# Designing a nanobody against Sbal223_1087

A glutamate juts from a helix of Sbal223_1087, a UPF0250 family protein from Shewanella baltica, offering a charged hydrogen-bond acceptor among isoleucine, tyrosine and threonine neighbours. This protein is the target, and the binder is a 119-residue nanobody.

Target sequence: MLDTKFDELMDFPCAFPFKVVGEAHETLTDKVVAVVQKHAPGDYSPSTKTSSKGSYHSITIRVTVTSKDHIEILYTELAAIEGVRRVL

Starting nanobody: DVQLVESGGGLVQAGGSLRLSCAASGFTVGSSFMYWGRQAPGKGREWVSGITSRGGYTAYASSVKGRFTISRDNAKNTLYLQMNNLKPEDTALYYCAKAVFGGGLPEYWGQGTQVTVSS

Predicted structure:
Amino acid sequence: MLDTKFDELMDFPCAFPFKVVGEAHETLTDKVVAVVQKHAPGDYSPSTKTSSKGSYHSITIRVTVTSKDHIEILYTELAAIEGVRRVL
Amino acid sequence: DVQLVESGGGLVQAGGSLRLSCAASGFTVGSSFMYWGRQAPGKGREWVSGITSRGGYTAYASSVKGRFTISRDNAKNTLYLQMNNLKPEDTALYYCAKAVFGGGLPEYWGQGTQVTVSS
């Protein structure tokens, strides 16, 4: 019930900040952008932060999403990237 | 009350197949964002496969793509994971989860079902 109400109250289109936490590889940001481009073509300038120990990157990318389904597709594809630990 | 109960795990030889089931109660599988995850001994949790709430989109971790298939039976309120061509590295506790909208943590998950793949 709460999930249904939350979903119905969102105004689309809206900017949605995805945060992807994954292993610190030089290609991770490129893979994240590739997933986003597949489902929301546009120009992106993601921010990347490195963990204090240097093992992980946290990549924030703001994507204009058009529906709950659009968010779920992006979340699912971002989570499927090799080396990704979490998507927020 | 929301409850998720996984079943169908077991011991299987490499190359074999298993179908896992996740019987849900207290919510509707056919309108929920759900996924399978797994945790092997000595490793962190790994996302395996997900299905969108409307069911039109599925995705897989690269380690299982082409071998595993996520599906659901809305009449039985059950999520499935068909696992083919199993490998020893697929050995893990497998759990299903109802995802939090836009969040990184599941809202609900089950106790899991053990899959052990022998050489």
């Amino acid at each position: 019930m709460l999930d249904t109400k939350f979903d119905e109250l969102m105004d689309f289109p809206c900017a949605f900040p995805f945060k992807v936490v994954g292993e610190a590889h030089e290609t991770l940001t490129d893979k994240v952008v590739a997933v986003v481009q597949k489902h929301a073509p546009g120009d992106y300038s993601p921010s990347t932060k490195t963990s204090s120990k240097g093992s992980y990157h946290s990549i924030t990318i703001r994507v204009t999403v058009t529906s709950k389904d659009h968010i779920e597709i992006l979340y699912t594809e971002l989570a499927a990237i090799e080396g990704v630990r979490r998507v927020l | 009350d929301v409850q998720l109960v996984e079943s169908g795990g077991g011991l299987v030889q490499a190359g074999g197949s298993l179908r896992l089931s996740c019987a849900a109660s207290g919510f509707t599988v056919g309108s929920s964002f759900m996924y399978w995850g797994r945790q092997a001994p000595g490793k962190g949790r790994e996302w395996v496969s997900g299905i969108t709430s409307r069911g039109g989109y599925t995705a897989y971790a690269s380690s299982v793509k082409g071998r595993f298939t996520i599906s659901r039976d809305n009449a039985k309120n059950t999520l499935y994971l068909q696992m083919n061509n199993l490998k020893p590295e697929d050995t893990a506790l497998y759990y299903c989860a109802k995802a939090v909208f836009g969040g990184g943590l599941p809202e609900y998950w089950g106790q899991g079902t053990q899959v052990t793949v022998s050489s």

Residues are numbered sequentially along each chain, with no antibody numbering scheme. All structures and binding changes here are computed rather than measured, and reflect how a structure prediction model rates each variant's interface.

At the start, that glutamate, Glu72, hydrogen-bonds to Ser53 in the binder's CDR2 loop. Binder Phe33, Trp47, Thr52, Tyr57 and Ala59 lie along the same target helix. In CDR3, Phe101 rests against target Phe6, Asp7, Met10, Lys68 and Ile71, and Gly104 pairs its backbone with target Val87. Each mutant is made from the best design so far, called the working design, and compared with it.

## R54S

What happens when Arg54 in CDR2 becomes serine? The replacement is predicted to be about neutral and is not kept. The arginine only grazes target Asp69, whereas serine hydrogen-bonds to it. Binder Phe101 also trades target Met10 for Phe16 and Tyr75. A new hydrogen bond need not bring a net gain, perhaps because both partners could otherwise bond to water.

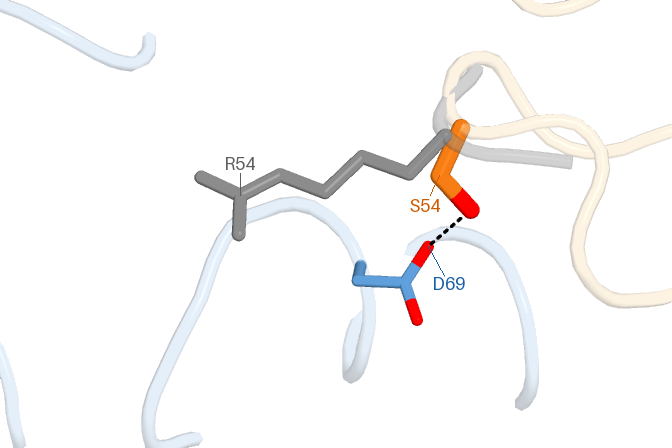
R54S beside target Asp69, with the old side chain in gray, the new one in orange and target residues in blue. Each close-up shows one of several predicted models, with close polar atoms joined by dashes; the discussion ignores those that don't recur across predictions.

## F33Y, G55T and L105I

How does a mutant fare with one replacement in each CDR: F33Y, G55T and L105I? It ranks better and becomes the working design.

In CDR1, Tyr33 keeps the phenylalanine's packing against target Glu72 and Tyr75, and its extra hydroxyl suits target Thr76, which it now touches and hydrogen-bonds. Neither Gly55 nor Leu105 has a consistent partner, but Thr55 rests on target Asp69 with a hydrogen bond, and Ile105 meets target Leu88. Each replacement adds plausible chemistry, so the credit cannot be divided.

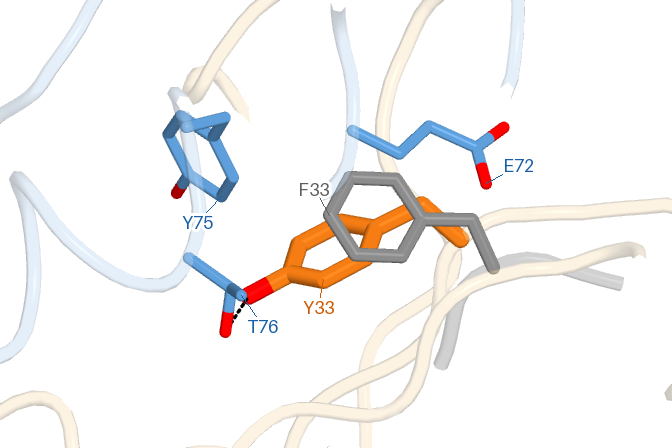
F33Y with target Glu72, Tyr75 and Thr76.

## S53Y

What does tyrosine do in place of Ser53 in CDR2? Predicted binding is far weaker, and the mutant is dropped. Serine bonds to target Glu72 through both its backbone and its hydroxyl, while the tyrosine version cannot be placed reliably on the target. Tyrosine has a hydroxyl too, but at the end of a bulky ring it is probably too distant from the backbone to reproduce that grip.

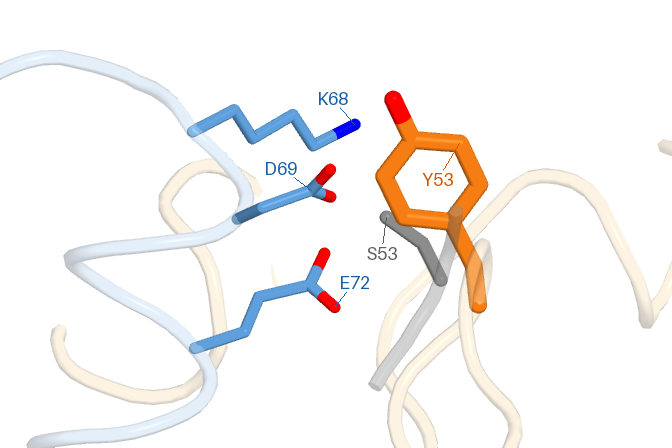
S53Y with target Lys68, Asp69 and Glu72.

## S53Q

And if Ser53 becomes glutamine, which is polar and flexible? This mutant also ranks far worse, so serine stays. No dependable binding arrangement emerges to replace the one with the Glu72 bonds. Glutamine can donate hydrogen bonds, which suggests that the position needs shortness as well as polarity.

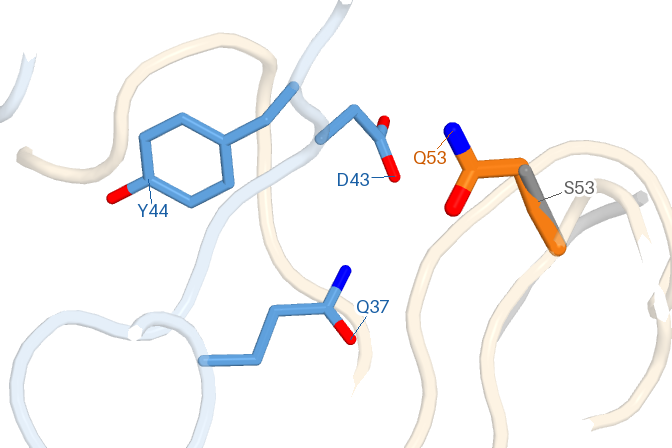
S53Q with target Gln37, Asp43 and Tyr44, the old binder overlaid on the new pose.

## G103R

What comes of giving Gly103 in CDR3 an arginine side chain? Predicted affinity is higher, and Arg103 joins the working design. The glycine has no lasting contact and the arginine merely brushes target Phe6, so direct contacts do not explain the gain. A less flexible loop or attraction to this acidic site might contribute.

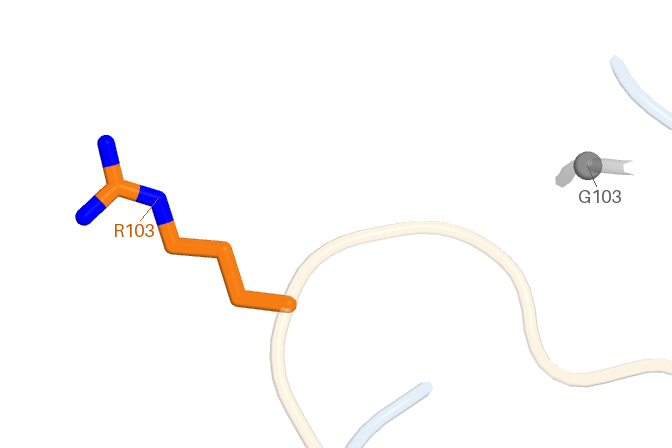
G103R, with the old binder overlaid on the new pose and no target residue near enough to draw.

## Y33N, T52N and R54H

How do the polar replacements Y33N, T52N and R54H perform together? They score far below the working design and are discarded. In the working design, binder Tyr33 covers target Glu72, Tyr75 and Thr76, binder Thr52 leans on Glu72, and binder Arg54 by now forms a salt bridge with target Asp69. The mutant has no trustworthy placement. Disturbing so much of the hold on the helix is a likely cause, though no single replacement can be blamed.

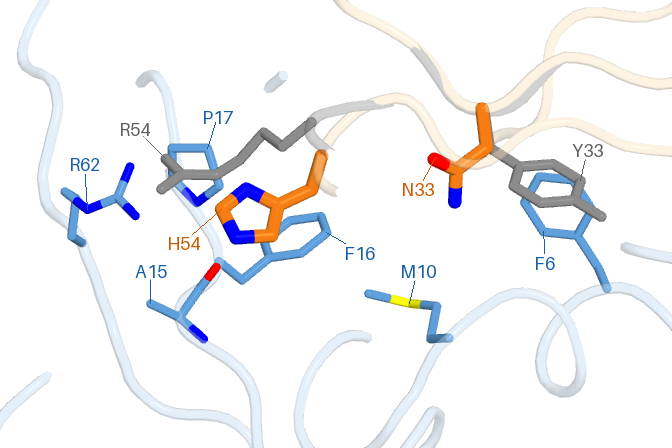
R54H and Y33N with target residues including Phe6, Met10 and Phe16, the old binder overlaid on the new pose.

## V100K

What is the effect of lysine in place of Val100 in CDR3? It is predicted to be strongly deleterious, and valine is retained.

Valine just reaches target Asp7, and lysine makes a salt bridge with it. However, the binder shifts. Its framework residues Gly44 and Trp47, which at this stage make backbone hydrogen bonds to Arg85 on a target strand, lose them, and binder Ser31 loses its backbone bond to target Lys68. These losses seem to outweigh both the charge pair and some added packing on the helix.

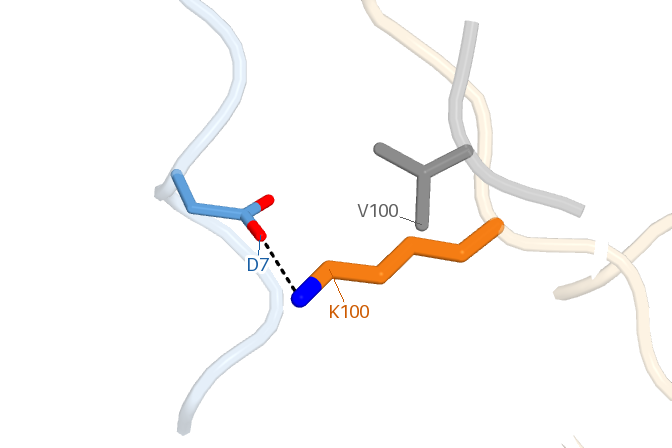
V100K with target Asp7.

## G102L

How does the design respond when Gly102 in CDR3 becomes leucine? Predicted binding is weaker, so the working design stands. Glycine skims target Met10 and Phe16, while leucine settles against target Phe6, Asp7 and Met10. This largely hydrophobic patch suits leucine, but the binder moves, giving up the framework bonds to target Arg85 and the salt bridge to target Asp69. The local fit apparently costs more elsewhere than it returns.

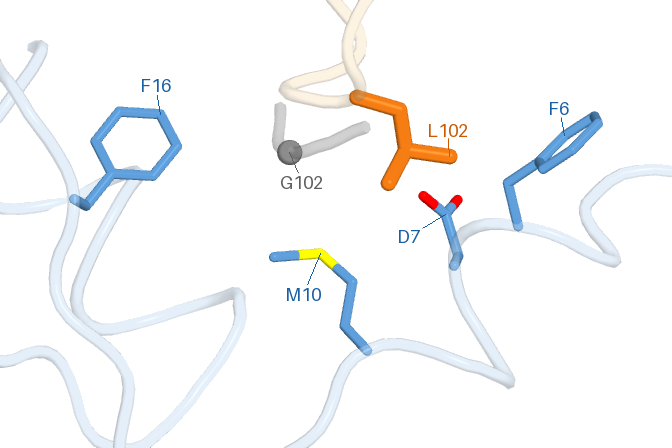
G102L with target Phe6, Asp7, Met10 and Phe16.

## Y33H, F101V and I105R

Where does a mutant carrying Y33H, F101V and I105R rank? It ranks far worse and is set aside. In the working design, binder Phe101 nestles among target Phe16, Ile71, Glu72 and Tyr75, binder Tyr33 lies on the same helix, and binder Ile105 touches target Phe6. The mutant's position is too uncertain to read contacts from. Shrinking both aromatic residues and charging a hydrophobic one plausibly removes important packing, but their effects are not separated.

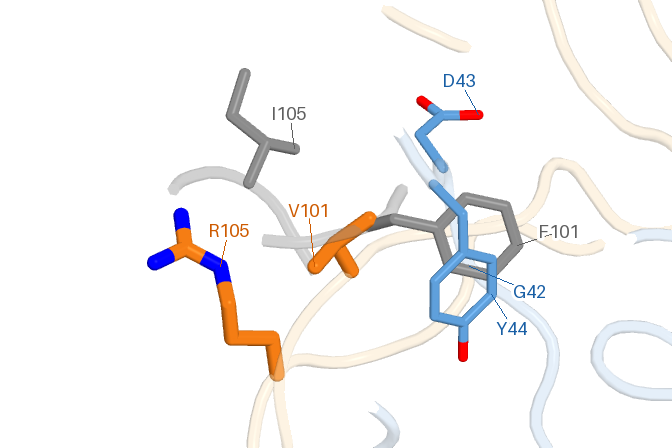
F101V and I105R with target Gly42, Asp43 and Tyr44, the old binder overlaid on the new pose.

## R54N

What if Arg54 alone becomes asparagine? Predicted affinity is lower, and the mutant is not adopted. Arginine's packing and salt bridge with target Asp69 dwindle to a glancing contact. Binder Thr55 picks up a bond to Asp69, but the pose changes, the framework bonds to target Arg85 disappear, and binder Phe101 leaves target Phe16. The earlier R54S may be neutral because the starting design has no such salt bridge to lose.

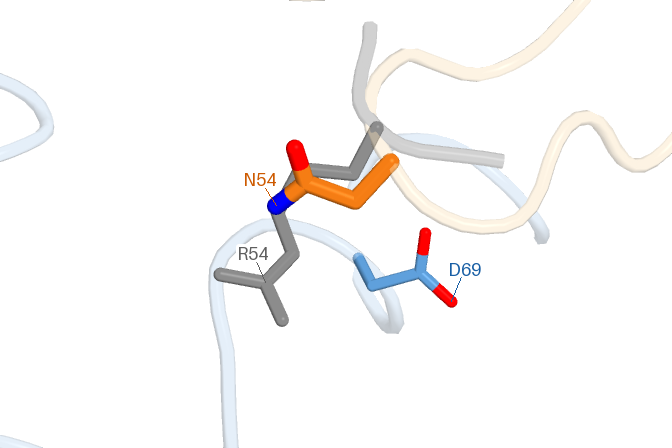
R54N with target Asp69.

## T52R, A99H and G102E

What follows from combining T52R in CDR2 with A99H and G102E in CDR3? Predicted binding is much weaker, and none is kept. Beforehand, binder Thr52 sits against target Glu72, Ala99 lightly touches target Asp7, and Gly102 skims target Met10 and Phe16. Afterwards, the model finds no convincing complex. All the new side chains are larger, so crowding is a reasonable guess.

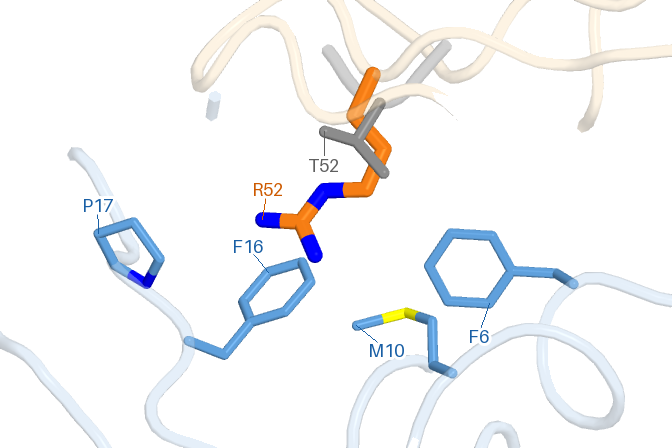
T52R with target Phe6, Met10, Phe16 and Pro17, the old binder overlaid on the new pose.

## Y35V, T52H and G102L

How does G102L fare alongside Y35V and T52H? The mutant scores far below the working design and is rejected. Tyr35 in CDR1 has only marginal contact with target Tyr75, and binder Thr52 lies on target Glu72. With the replacements, no reliable pose remains. Since G102L alone does less harm, the other replacements probably add to the damage, perhaps through a histidine ring crowding Glu72.

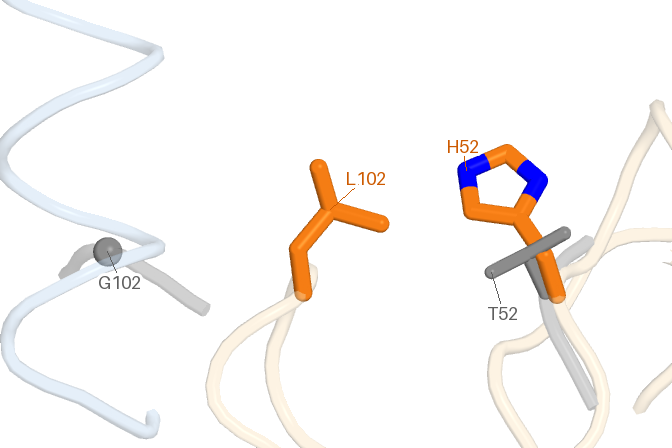
T52H and G102L, with the old binder overlaid on the new pose and no target residue near enough to draw.

## Y33V, R103G and P106G

What results from Y33V together with R103G and P106G in CDR3? Predicted affinity is slightly lower, leaving the working design unchanged. Binder Val33 still contacts target Glu72 and Tyr75 but loses Thr76. Position 103 touches the target only faintly either way, and position 106 has no regular partner. The binder shifts off target Arg85 while its Ser32 gains a bond to target Asp3. The retained packing at position 33 may help keep the penalty small.

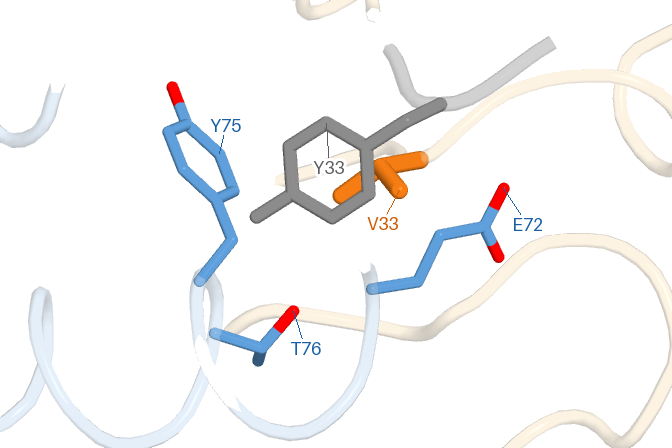
Y33V with target Glu72, Tyr75 and Thr76.

## G102F

What does phenylalanine do in place of Gly102? The mutant ranks worse, and glycine stays. The ring turns glycine's faint contacts into packing against target Phe6 and Met10. As with leucine, though, the binder is displaced and loses its bonds to target Arg85 and its salt bridge to target Asp69. A large side chain here seems hard to reconcile with those contacts.

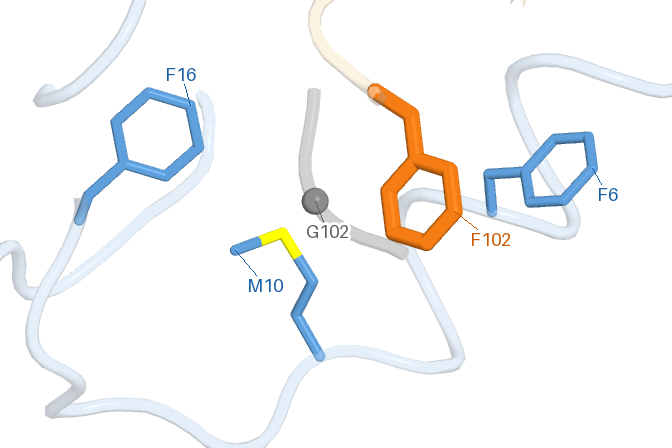
G102F with target Phe6, Met10 and Phe16.

## Y33Q, S53F and A99T

How do Y33Q, S53F and A99T act in combination? They are predicted to be highly deleterious and go no further. The mutant, which cannot be positioned with any certainty, lacks both the Tyr33 ring that lies on the target helix and the Ser53 hydroxyl that bonds to target Glu72. Binder Ala99 has little contact to lose. The earlier Ser53 mutants suggest that S53F could be enough, although it is not tested alone.

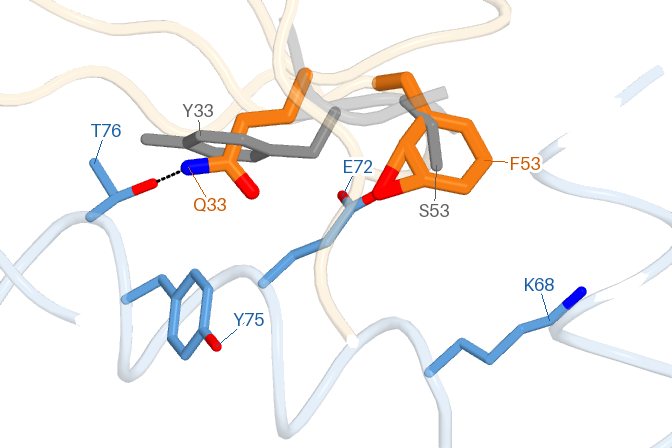
Y33Q and S53F with target Lys68, Glu72, Tyr75 and Thr76.

## Y35L, R54N and A99K

What happens when R54N comes with Y35L and A99K? Predicted binding is stronger, and all three enter the working design.

Binder Tyr35 and Ala99 only graze target Tyr75 and Asp7, respectively, whereas Leu35 and Lys99 both press against Tyr75. Lysine's long hydrocarbon stem, like leucine, can suit an aromatic surface. Asn54 hydrogen-bonds to target Asp69 in place of the salt bridge, and binder Trp47 gains contact with target Arg86. Because R54N alone ranks worse, one or both of its companions probably supply the benefit or change how the asparagine fits.

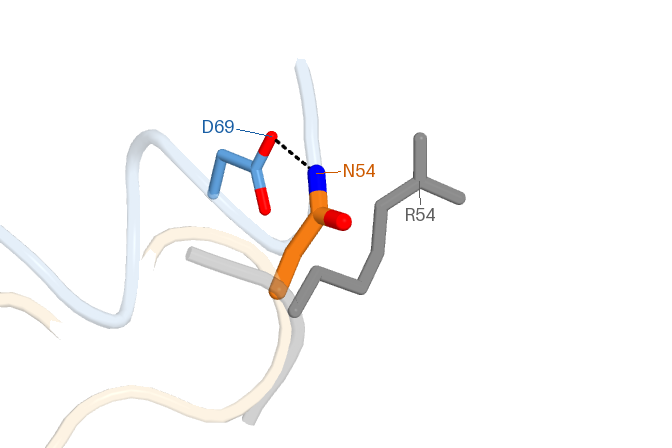
R54N beside target Asp69.

## S53Y, N54Y and R103Y

What is the result of introducing tyrosines through S53Y, N54Y and R103Y? Predicted affinity is far lower, and the mutant is dropped. Binder Ser53 and Asn54 bond to target Glu72 and Asp69 in the working design, while Arg103 has no persistent partner. The tyrosine version yields no credible pose. S53Y behaves the same way alone, so it may account for the loss, leaving the other replacements hard to judge.

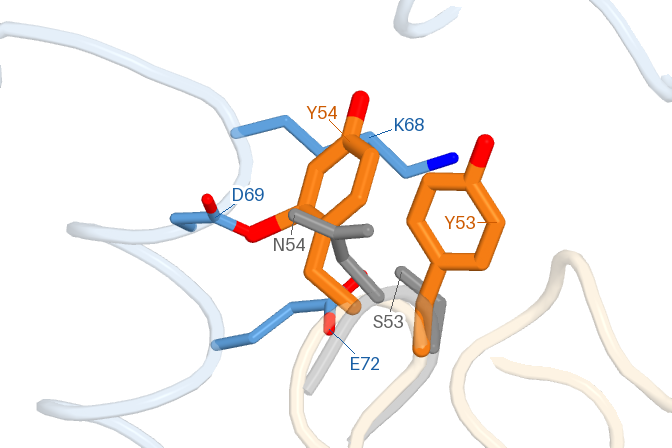
N54Y and S53Y with target Lys68, Asp69 and Glu72.

## G102V

How does valine compare with Gly102? Predicted binding is essentially unchanged, and the working design keeps glycine. Glycine brushes target Phe16, while valine lies against target Phe6 and Met10. The binder also gains contacts with target Leu2 and Thr4, but its Trp47 loses target Arg86. Valine may be easier to accommodate than leucine or phenylalanine, although those were tried in a different working design.

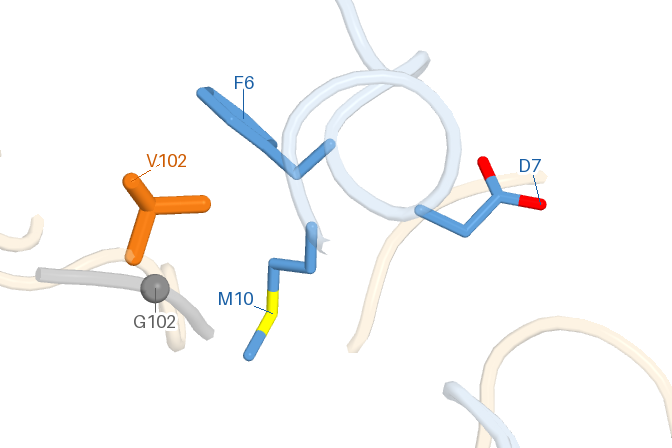
G102V with target Phe6, Asp7 and Met10.

## The resulting design

The best design overall carries F33Y, Y35L, R54N, G55T, A99K, G103R and L105I. It ranks far better than the start, and its predicted interface is moderately confident.

Final sequence: DVQLVESGGGLVQAGGSLRLSCAASGFTVGSSYMLWGRQAPGKGREWVSGITSNTGYTAYASSVKGRFTISRDNAKNTLYLQMNNLKPEDTALYYCAKKVFGRGIPEYWGQGTQVTVSS

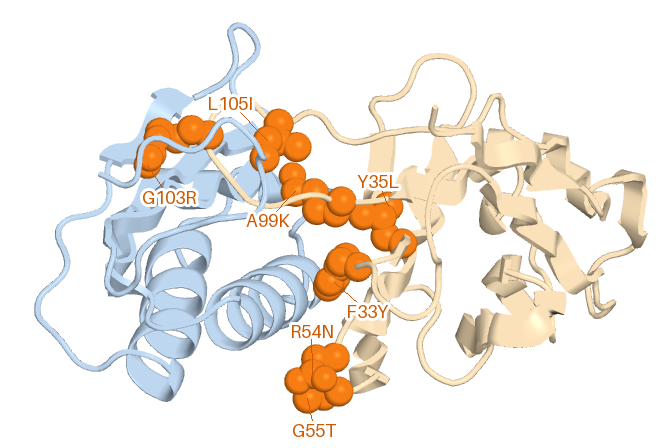
The whole final complex, with the target in pale blue, the binder in pale orange and side chains that differ from the start as orange spheres.

## What this target wants from a binder

The predictions favor small polar side chains facing the acidic residues of the target helix. Binder Ser53 bonds to target Glu72, with Thr52 packed alongside, and every mutant that enlarges Ser53 ranks far worse. Target Asp69 takes a salt bridge or a hydrogen bond from binder position 54, depending on the rest of the design.

Around target Tyr75, they favor aromatic and aliphatic packing from binder Tyr33, Leu35, Lys99 and Phe101. Tyr33 adds a hydrogen bond to target Thr76, and binder Tyr57 covers target Ile73 and Thr76. The framework contributes too: Gly44, Arg45 and Trp47 make backbone bonds to target Arg85 and Arg86, and the Trp47 ring rests on target Ala79 and Ala80.

The predictions argue against bulk at binder position 53, against leucine or phenylalanine at 102 and, less certainly, against replacing Thr52 or Phe101. They also disfavor buying a local salt bridge or hydrophobic contact with a shift that pulls the framework off the target's strand.